# Side-chain swaps in a nanobody against a cupin domain protein

An aspartate at the very end of the target chain, within reach of both CDR1 and CDR3, distinguished the site where this nanobody (VHH) was modelled. The target was an (S)-ureidoglycine aminohydrolase cupin domain-containing protein. All structures and binding changes described here were computational predictions, not observations.

Target sequence: MSTTKWIDTDEYPLDHEPIEDWQRVDGSAAAGDEDSAARGEPTTAFAQLGTIAGADYGLWEMKAGTMRDVEGEEVFLVIRGTGRIDFDEPALAPIELAPGSLVRLEDGMKTRWYVDEAPLRKLFIAPSD

Starting nanobody: EVQLVESGGGVVQPGGSLRLSCAASGFTFSAHVMYWYRQAAGIERELIASIVGYYYEDYVDSVKGRFTISRDNSENTMYLQMNSLRAEDTGLYYCASARMYYGTVPGNANYYWGQGTLVTVSS

Backbone model:
Amino acid sequence: MSTTKWIDTDEYPLDHEPIEDWQRVDGSAAAGDEDSAARGEPTTAFAQLGTIAGADYGLWEMKAGTMRDVEGEEVFLVIRGTGRIDFDEPALAPIELAPGSLVRLEDGMKTRWYVDEAPLRKLFIAPSD
Amino acid sequence: EVQLVESGGGVVQPGGSLRLSCAASGFTFSAHVMYWYRQAAGIERELIASIVGYYYEDYVDSVKGRFTISRDNSENTMYLQMNSLRAEDTGLYYCASARMYYGTVPGNANYYWGQGTLVTVSS
Repeated sequence: MSTTKWIDTDEYPLDHEPIEDWQRVDGSAAAGDEDSAARGEPTTAFAQLGTIAGADYGLWEMKAGTMRDVEGEEVFLVIRGTGRIDFDEPALAPIELAPGSLVRLEDGMKTRWYVDEAPLRKLFIAPSD
Repeated sequence: EVQLVESGGGVVQPGGSLRLSCAASGFTFSAHVMYWYRQAAGIERELIASIVGYYYEDYVDSVKGRFTISRDNSENTMYLQMNSLRAEDTGLYYCASARMYYGTVPGNANYYWGQGTLVTVSS
């Protein structure tokens, strides 16, 4: 018997990678270290799960640490973990992140992410290419 | 249909300048990391410059201080300003693009690629 497409967002496996060099905040450990998170340098993971009505949706997560990023247009819902987003450009008040946080990001925002209770996992929805 | 079209290549003497353009269509340009690669005869294609948003540029050491990558998201166009050109800069220059998802890009096998524009630096 077939069923509709579904997943368990908490248990869906994601493959982590080191952050890119440009995402490092000053003082982070060098890339390629087995303990790259040991000095607060996190890893991230991403899976696109599907597309609906011109938007991609999927899962993203970040282990404990700090990174900077340049955002695209999206909305996301935090599934688990806690942290904070600081906004460097445009200058906006920080957002505290916890399960249930629903956040809208605009294309081109310059951010810094801090993850305390890891991993911080989010469901995202963003325009397709 | 995704397209990346390079232009601006040509023949120039050592010490000269060229400006390459890469016109993009068929994808959300602002959501992509943009790259310039070059390929000299008998050498594998090498990454020479990358740009994330309007903010983060990176360059291979051999072009630092001579080449500048830039983009104009309103025109879906990326540029490479090449100054103080040298004979070793001769090669086929490719525009490449990858969708950036949350700071993560796929491996280069999944990039979109242009056809290349030839730059020849000779006396």

Numbering ran sequentially along each chain, without an antibody scheme. Initially, binder F27, T28, H32 and R99 surrounded the terminal aspartate, D129. CDR2 lay against target W22, V70 and K110, while CDR3 reached target F46, W60 and K122. Each step made swaps in the parent sequence, meaning the best nanobody so far.

## Y55→H

Under Y55→H, the predicted interface became weaker. In CDR2, the tyrosine had rested against target V70, E89 and K110. Histidine could not be placed reliably, but its smaller ring may have covered this patch less well.

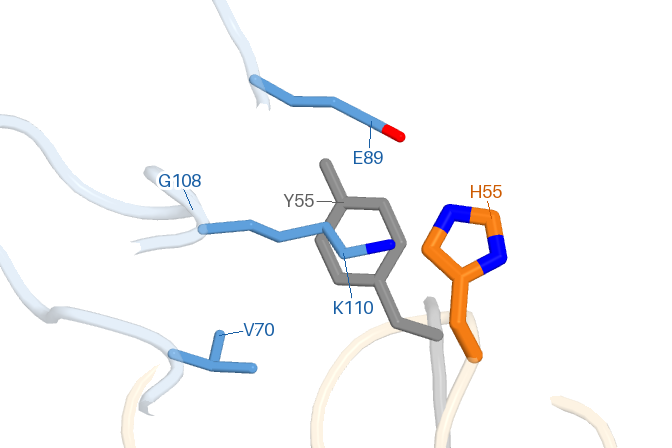
Y55→H, with the old side chain in gray, the new one in orange and target V70, E89, G108 and K110 in blue. Throughout, dashed lines are the polar contacts of just the one model drawn; the discussion ignores those that don't recur across predictions.

## V52→F, Y55→N and Y56→V

According to the model, V52→F, Y55→N and Y56→V together likely diminished binding greatly. The original CDR2 residues had collectively covered target W22, R68, V70, E89 and K110. No dependable structure emerged, and the loss could not be assigned to any one swap.

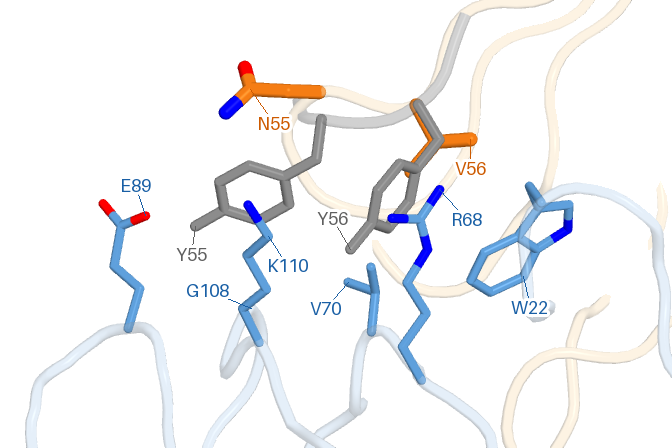
Y56→V and Y55→N, overlaid on the parent pose, with target W22, R68, V70, E89 and K110.

## Y56→D

For Y56→D, predicted binding was sharply down. The tyrosine had packed against target W22, R68, V70 and K110. The aspartate's position was uncertain, but a negative charge apparently could not replace the ring, even with basic target residues nearby.

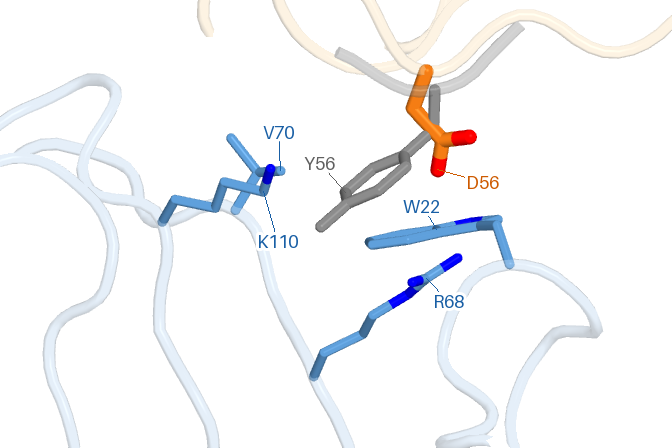
Y56→D, overlaid on the parent pose, with target W22, R68, V70 and K110.

## Y56→N

With Y56→N present, modelled binding appeared greatly diminished. This variant also lacked a reliable pose. Because asparagine is neutral, the result pointed to lost aromatic packing around target W22 and V70, more than charge, as the problem with both replacements.

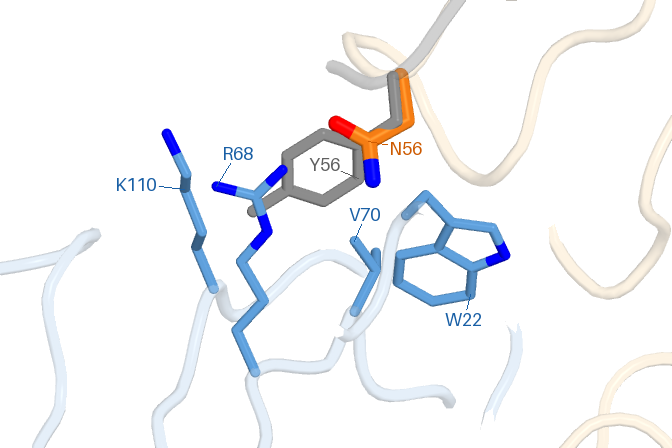
Y56→N, overlaid on the parent pose, with target W22, R68, V70 and K110.

## S30→K, V52→L and V105→Y

Once S30→K, V52→L and V105→Y were in the sequence, predicted affinity was much lower. Binder S30 had hydrogen-bonded to target D107, binder V52 had touched target W22 and V70, and V105 in CDR3 had only grazed target E20. The new arrangement was unresolved, and this step did not separate the swaps' effects.

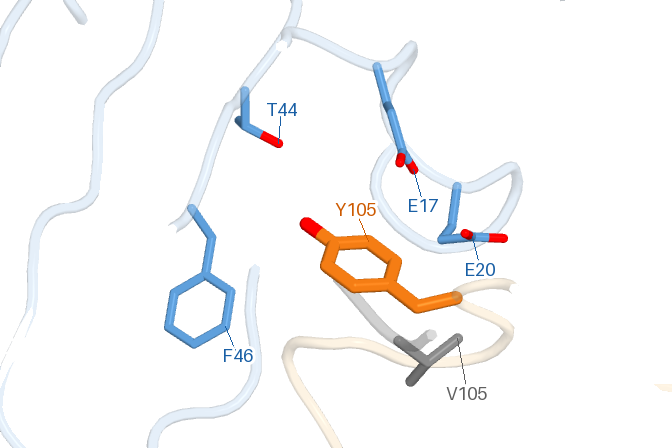
V105→Y, overlaid on the parent pose, with target E17, E20, T44 and F46.

## M100→W

Under M100→W, the computed interface weakened. The CDR3 methionine had leaned on target W22. A rigid indole may have fitted there less easily than a flexible chain, although no trustworthy pose was available to confirm this.

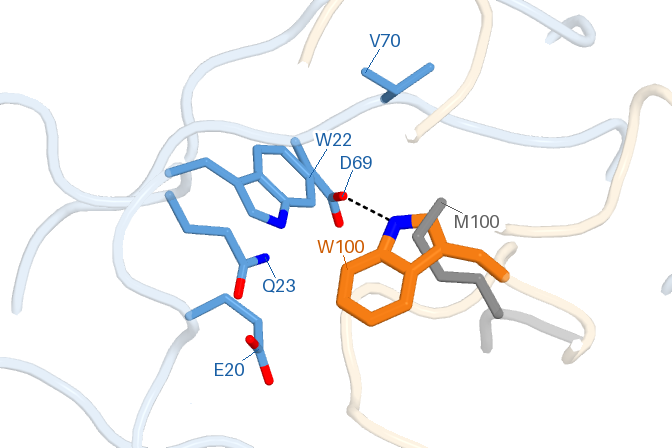
M100→W beside target E20, W22, Q23, D69 and V70.

## Y55→V

The model indicated that Y55→V likely diminished binding. Valine's placement was uncertain. As with histidine, a smaller side chain probably could not span target V70, E89 and K110 as tyrosine had.

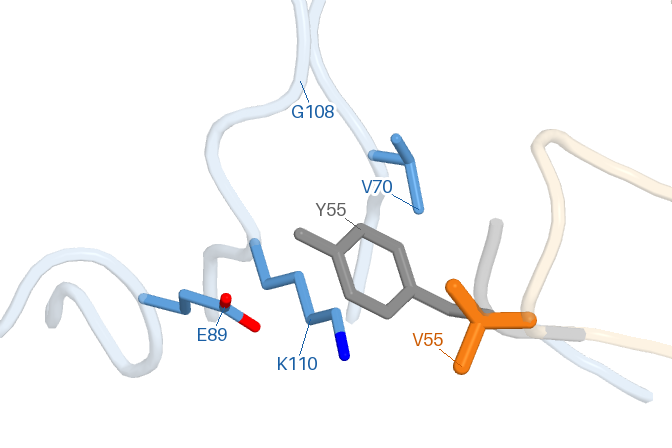
Y55→V beside target V70, E89, G108 and K110.

## Y102→N

For Y102→N, predicted binding was sharply up, and the swap entered the parent sequence. The CDR3 tyrosine had pressed against target W60, E74, K122 and F124. Asparagine kept the backbone hydrogen bond and packing with W60 and added a hydrogen bond to K122, suggesting that this partly charged pocket preferred a compact polar group.

Elsewhere, binder Y101 gained packing against target D56, and binder P106 against target F46. Binder V52 lost contact with target V70, and binder M100 with target W22.

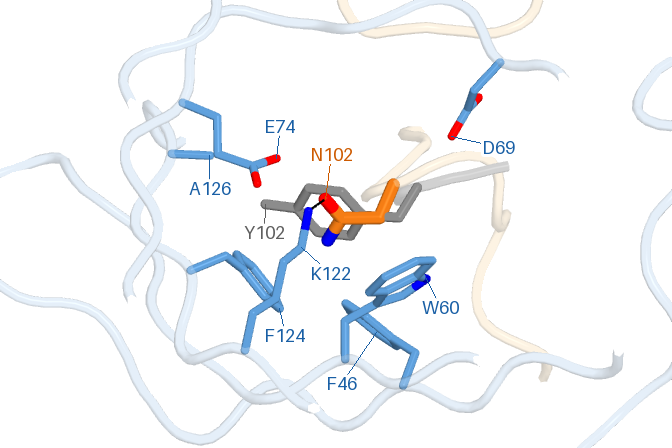
Y102→N beside target W60, E74, K122 and F124.

## S30→N, Y55→H and R99→K

With S30→N, Y55→H and R99→K present, modelled binding appeared greatly diminished. Binder N30 preserved the hydrogen bond to target D107. Binder H55 still touched target K110 but lost V70 and a hydrogen bond to E89. Binder K99 held target D56 and the P127 backbone but lost the salt bridge to D129, plausibly because lysine cannot bridge as widely as arginine. Y55→H had already been unfavorable alone, so the lysine's share remained unknown.

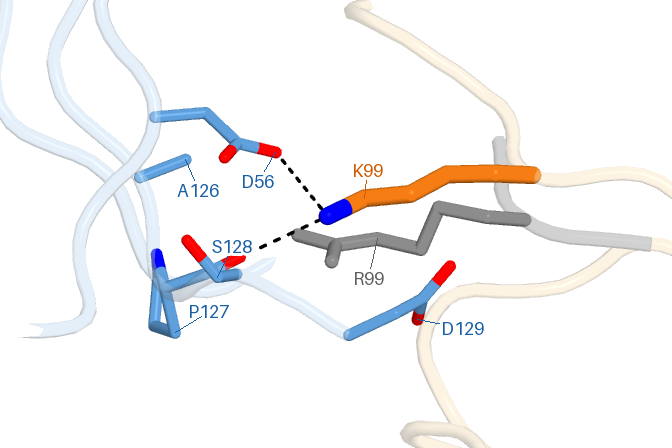
R99→K beside target D56, P127 and D129.

## T28→L

Once T28→L was in place, predicted affinity was higher, and the swap was carried forward. This CDR1 position traded a hydrogen bond to the target S128 backbone for packing against target P127, while keeping its own backbone bond to target D129. Nonpolar contact with the proline ring apparently outweighed that loss and the loss of binder Y55's hydrogen bond to target E89.

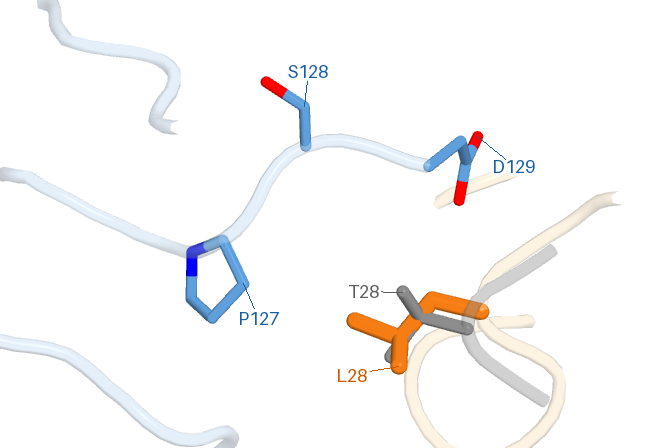
T28→L beside target P127, S128 and D129.

## N102→W

Under N102→W, the predicted interface became weaker. Tryptophan contacted target F46, W60, E74, F124 and A126 and hydrogen-bonded to E74, but gave up the bonds to W60 and K122. Among other losses, binder R99 no longer formed its salt bridge with target D56. The added bulk seemed to disturb polar contacts worth more than the extra packing.

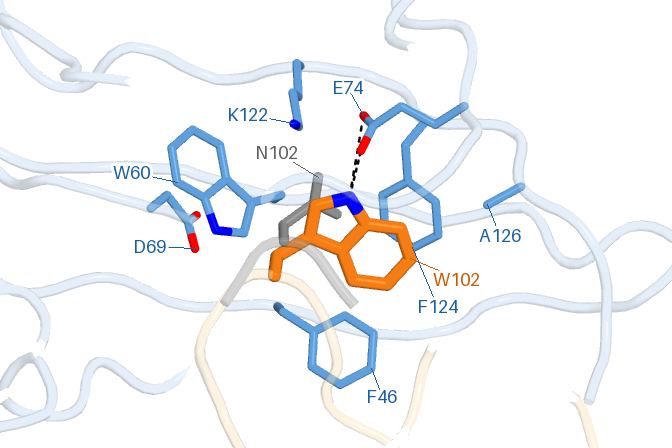
N102→W beside target F46, W60, E74, K122, F124 and A126.

## P106→S

According to the model, P106→S likely had no appreciable effect on binding, and it was not kept. Serine lost the CDR3 proline's contact with target F46, which suggested that this contact contributed little.

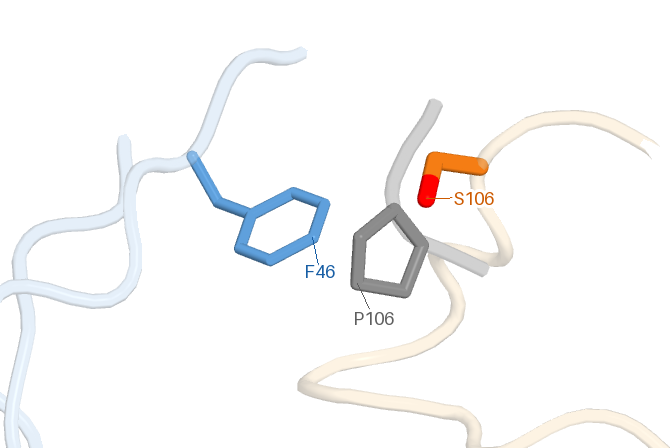
P106→S beside target F46.

## H32→K

For H32→K, computed binding was sharply down. The CDR1 histidine had both hydrogen-bonded to and packed against target D129, whereas lysine formed a salt bridge with it. The ring's close fit may have mattered more than a charge pair made by a flexible chain.

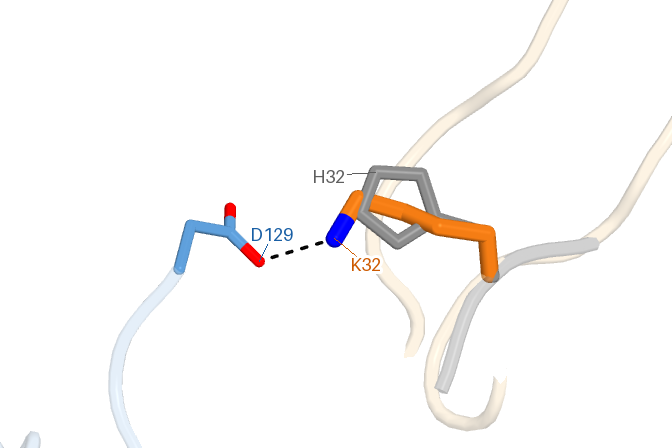
H32→K beside target D129.

## V52→L

With V52→L alone, modelled binding appeared greatly diminished. Leucine kept valine's contact with target W22 and also reached V70, while binder T104 gained a hydrogen bond to target T44. These contacts did not explain the decline.

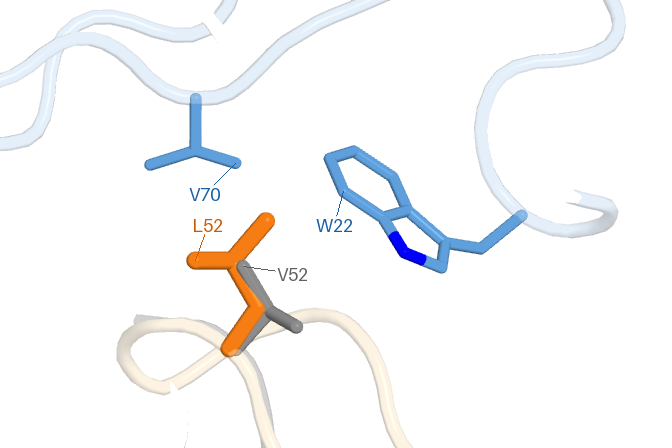
V52→L beside target W22 and V70.

## Y54→D, Y55→V and N102→S

Once Y54→D, Y55→V and N102→S were in place, predicted affinity was essentially unchanged, and the parent sequence stood. Binder position 54, previously without a stable contact, formed a salt bridge with target K110. Binder V55 only brushed that lysine and lost target V70 and G108. Binder S102 retained the hydrogen bonds to target W60 and K122 and added one to E74. Since Y55→V alone had been unfavorable, the other swaps may have offset it.

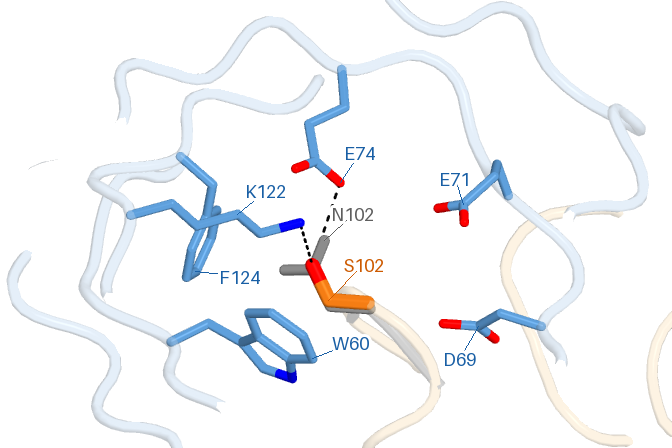
N102→S beside target W60, E74, K122 and F124.

## N102→D

Under N102→D, the predicted interface became neither stronger nor weaker, and asparagine stayed. Aspartate kept the contacts with target W60 and formed a salt bridge with target K122, but sat near target E71 and E74. Attraction and repulsion may have roughly cancelled.

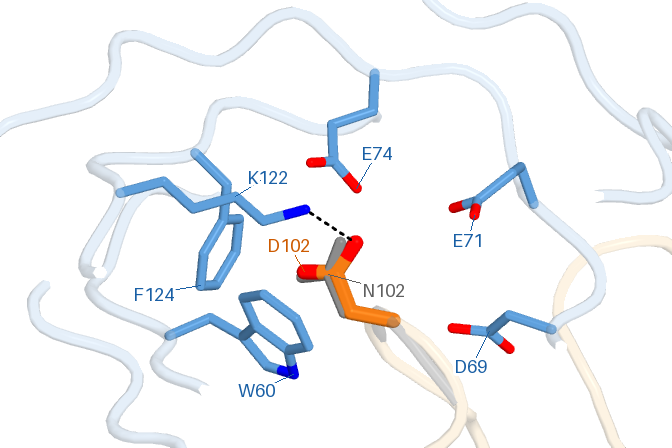
N102→D beside target W60, E71, E74 and K122.

## Y54→D, N102→S and Y111→D

The model indicated that Y54→D, N102→S and Y111→D together likely enhanced binding, and all three were kept. Binder S102 again hydrogen-bonded to both target E74 and K122, as suits a hydroxyl that can donate and accept, and binder Y101 gained packing against target A126. Neither replaced tyrosine had made a lasting contact. Binder D54 made none here either, while D111 in CDR3 lay near the like-charged target D129. Serine offered the clearest structural explanation, but no variant isolated it.

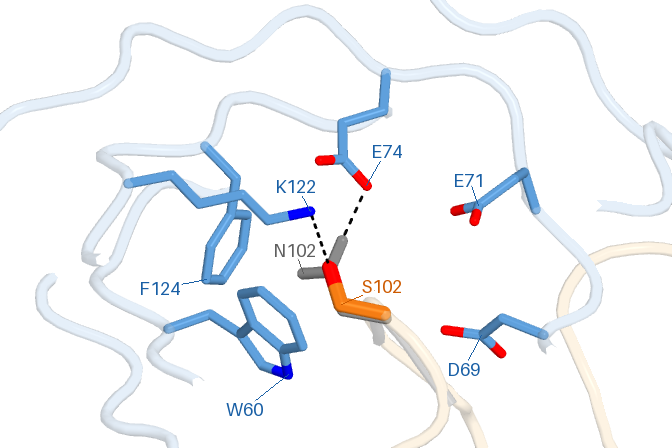
N102→S beside target W60, D69, E71, E74 and K122.

## The resulting design and the target's preferences

The best design carried T28→L, Y54→D, Y102→S and Y111→D, and its predicted binding was far better than that of the starting nanobody.

Final sequence: EVQLVESGGGVVQPGGSLRLSCAASGFLFSAHVMYWYRQAAGIERELIASIVGDYYEDYVDSVKGRFTISRDNSENTMYLQMNSLRAEDTGLYYCASARMYSGTVPGNANDYWGQGTLVTVSS

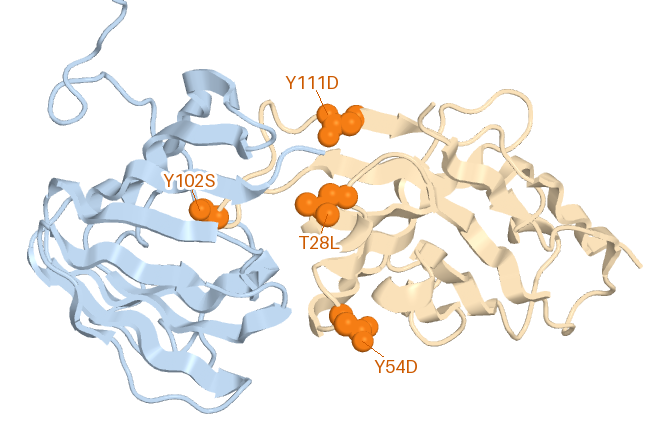
The whole final complex, with the target in pale blue, the binder in pale orange and side chains that differ from the start as orange spheres.

At the target's acidic tail, the predictions favored binder H32 against target D129 and a nonpolar leucine at binder position 28 against target P127. They were also consistent with keeping binder R99 between target D56 and D129, although that arginine was never swapped alone.

Across target W22, V70 and K110, they favored tyrosine at binder positions 55 and especially 56, valine at 52, and methionine over tryptophan at 100. In the pocket lined by target W60, E74 and K122, they favored a small polar residue at binder position 102, such as asparagine or serine, with no added benefit from a negative charge. Binder Y101 packed broadly nearby but was not varied, and binder position 106 tolerated serine.

The predictions argued against large aromatics at binder position 102, short polar residues at 56, extra bulk at 52 and lysine at 32. Neither a new salt bridge nor wider packing was, by itself, a dependable sign of better predicted binding.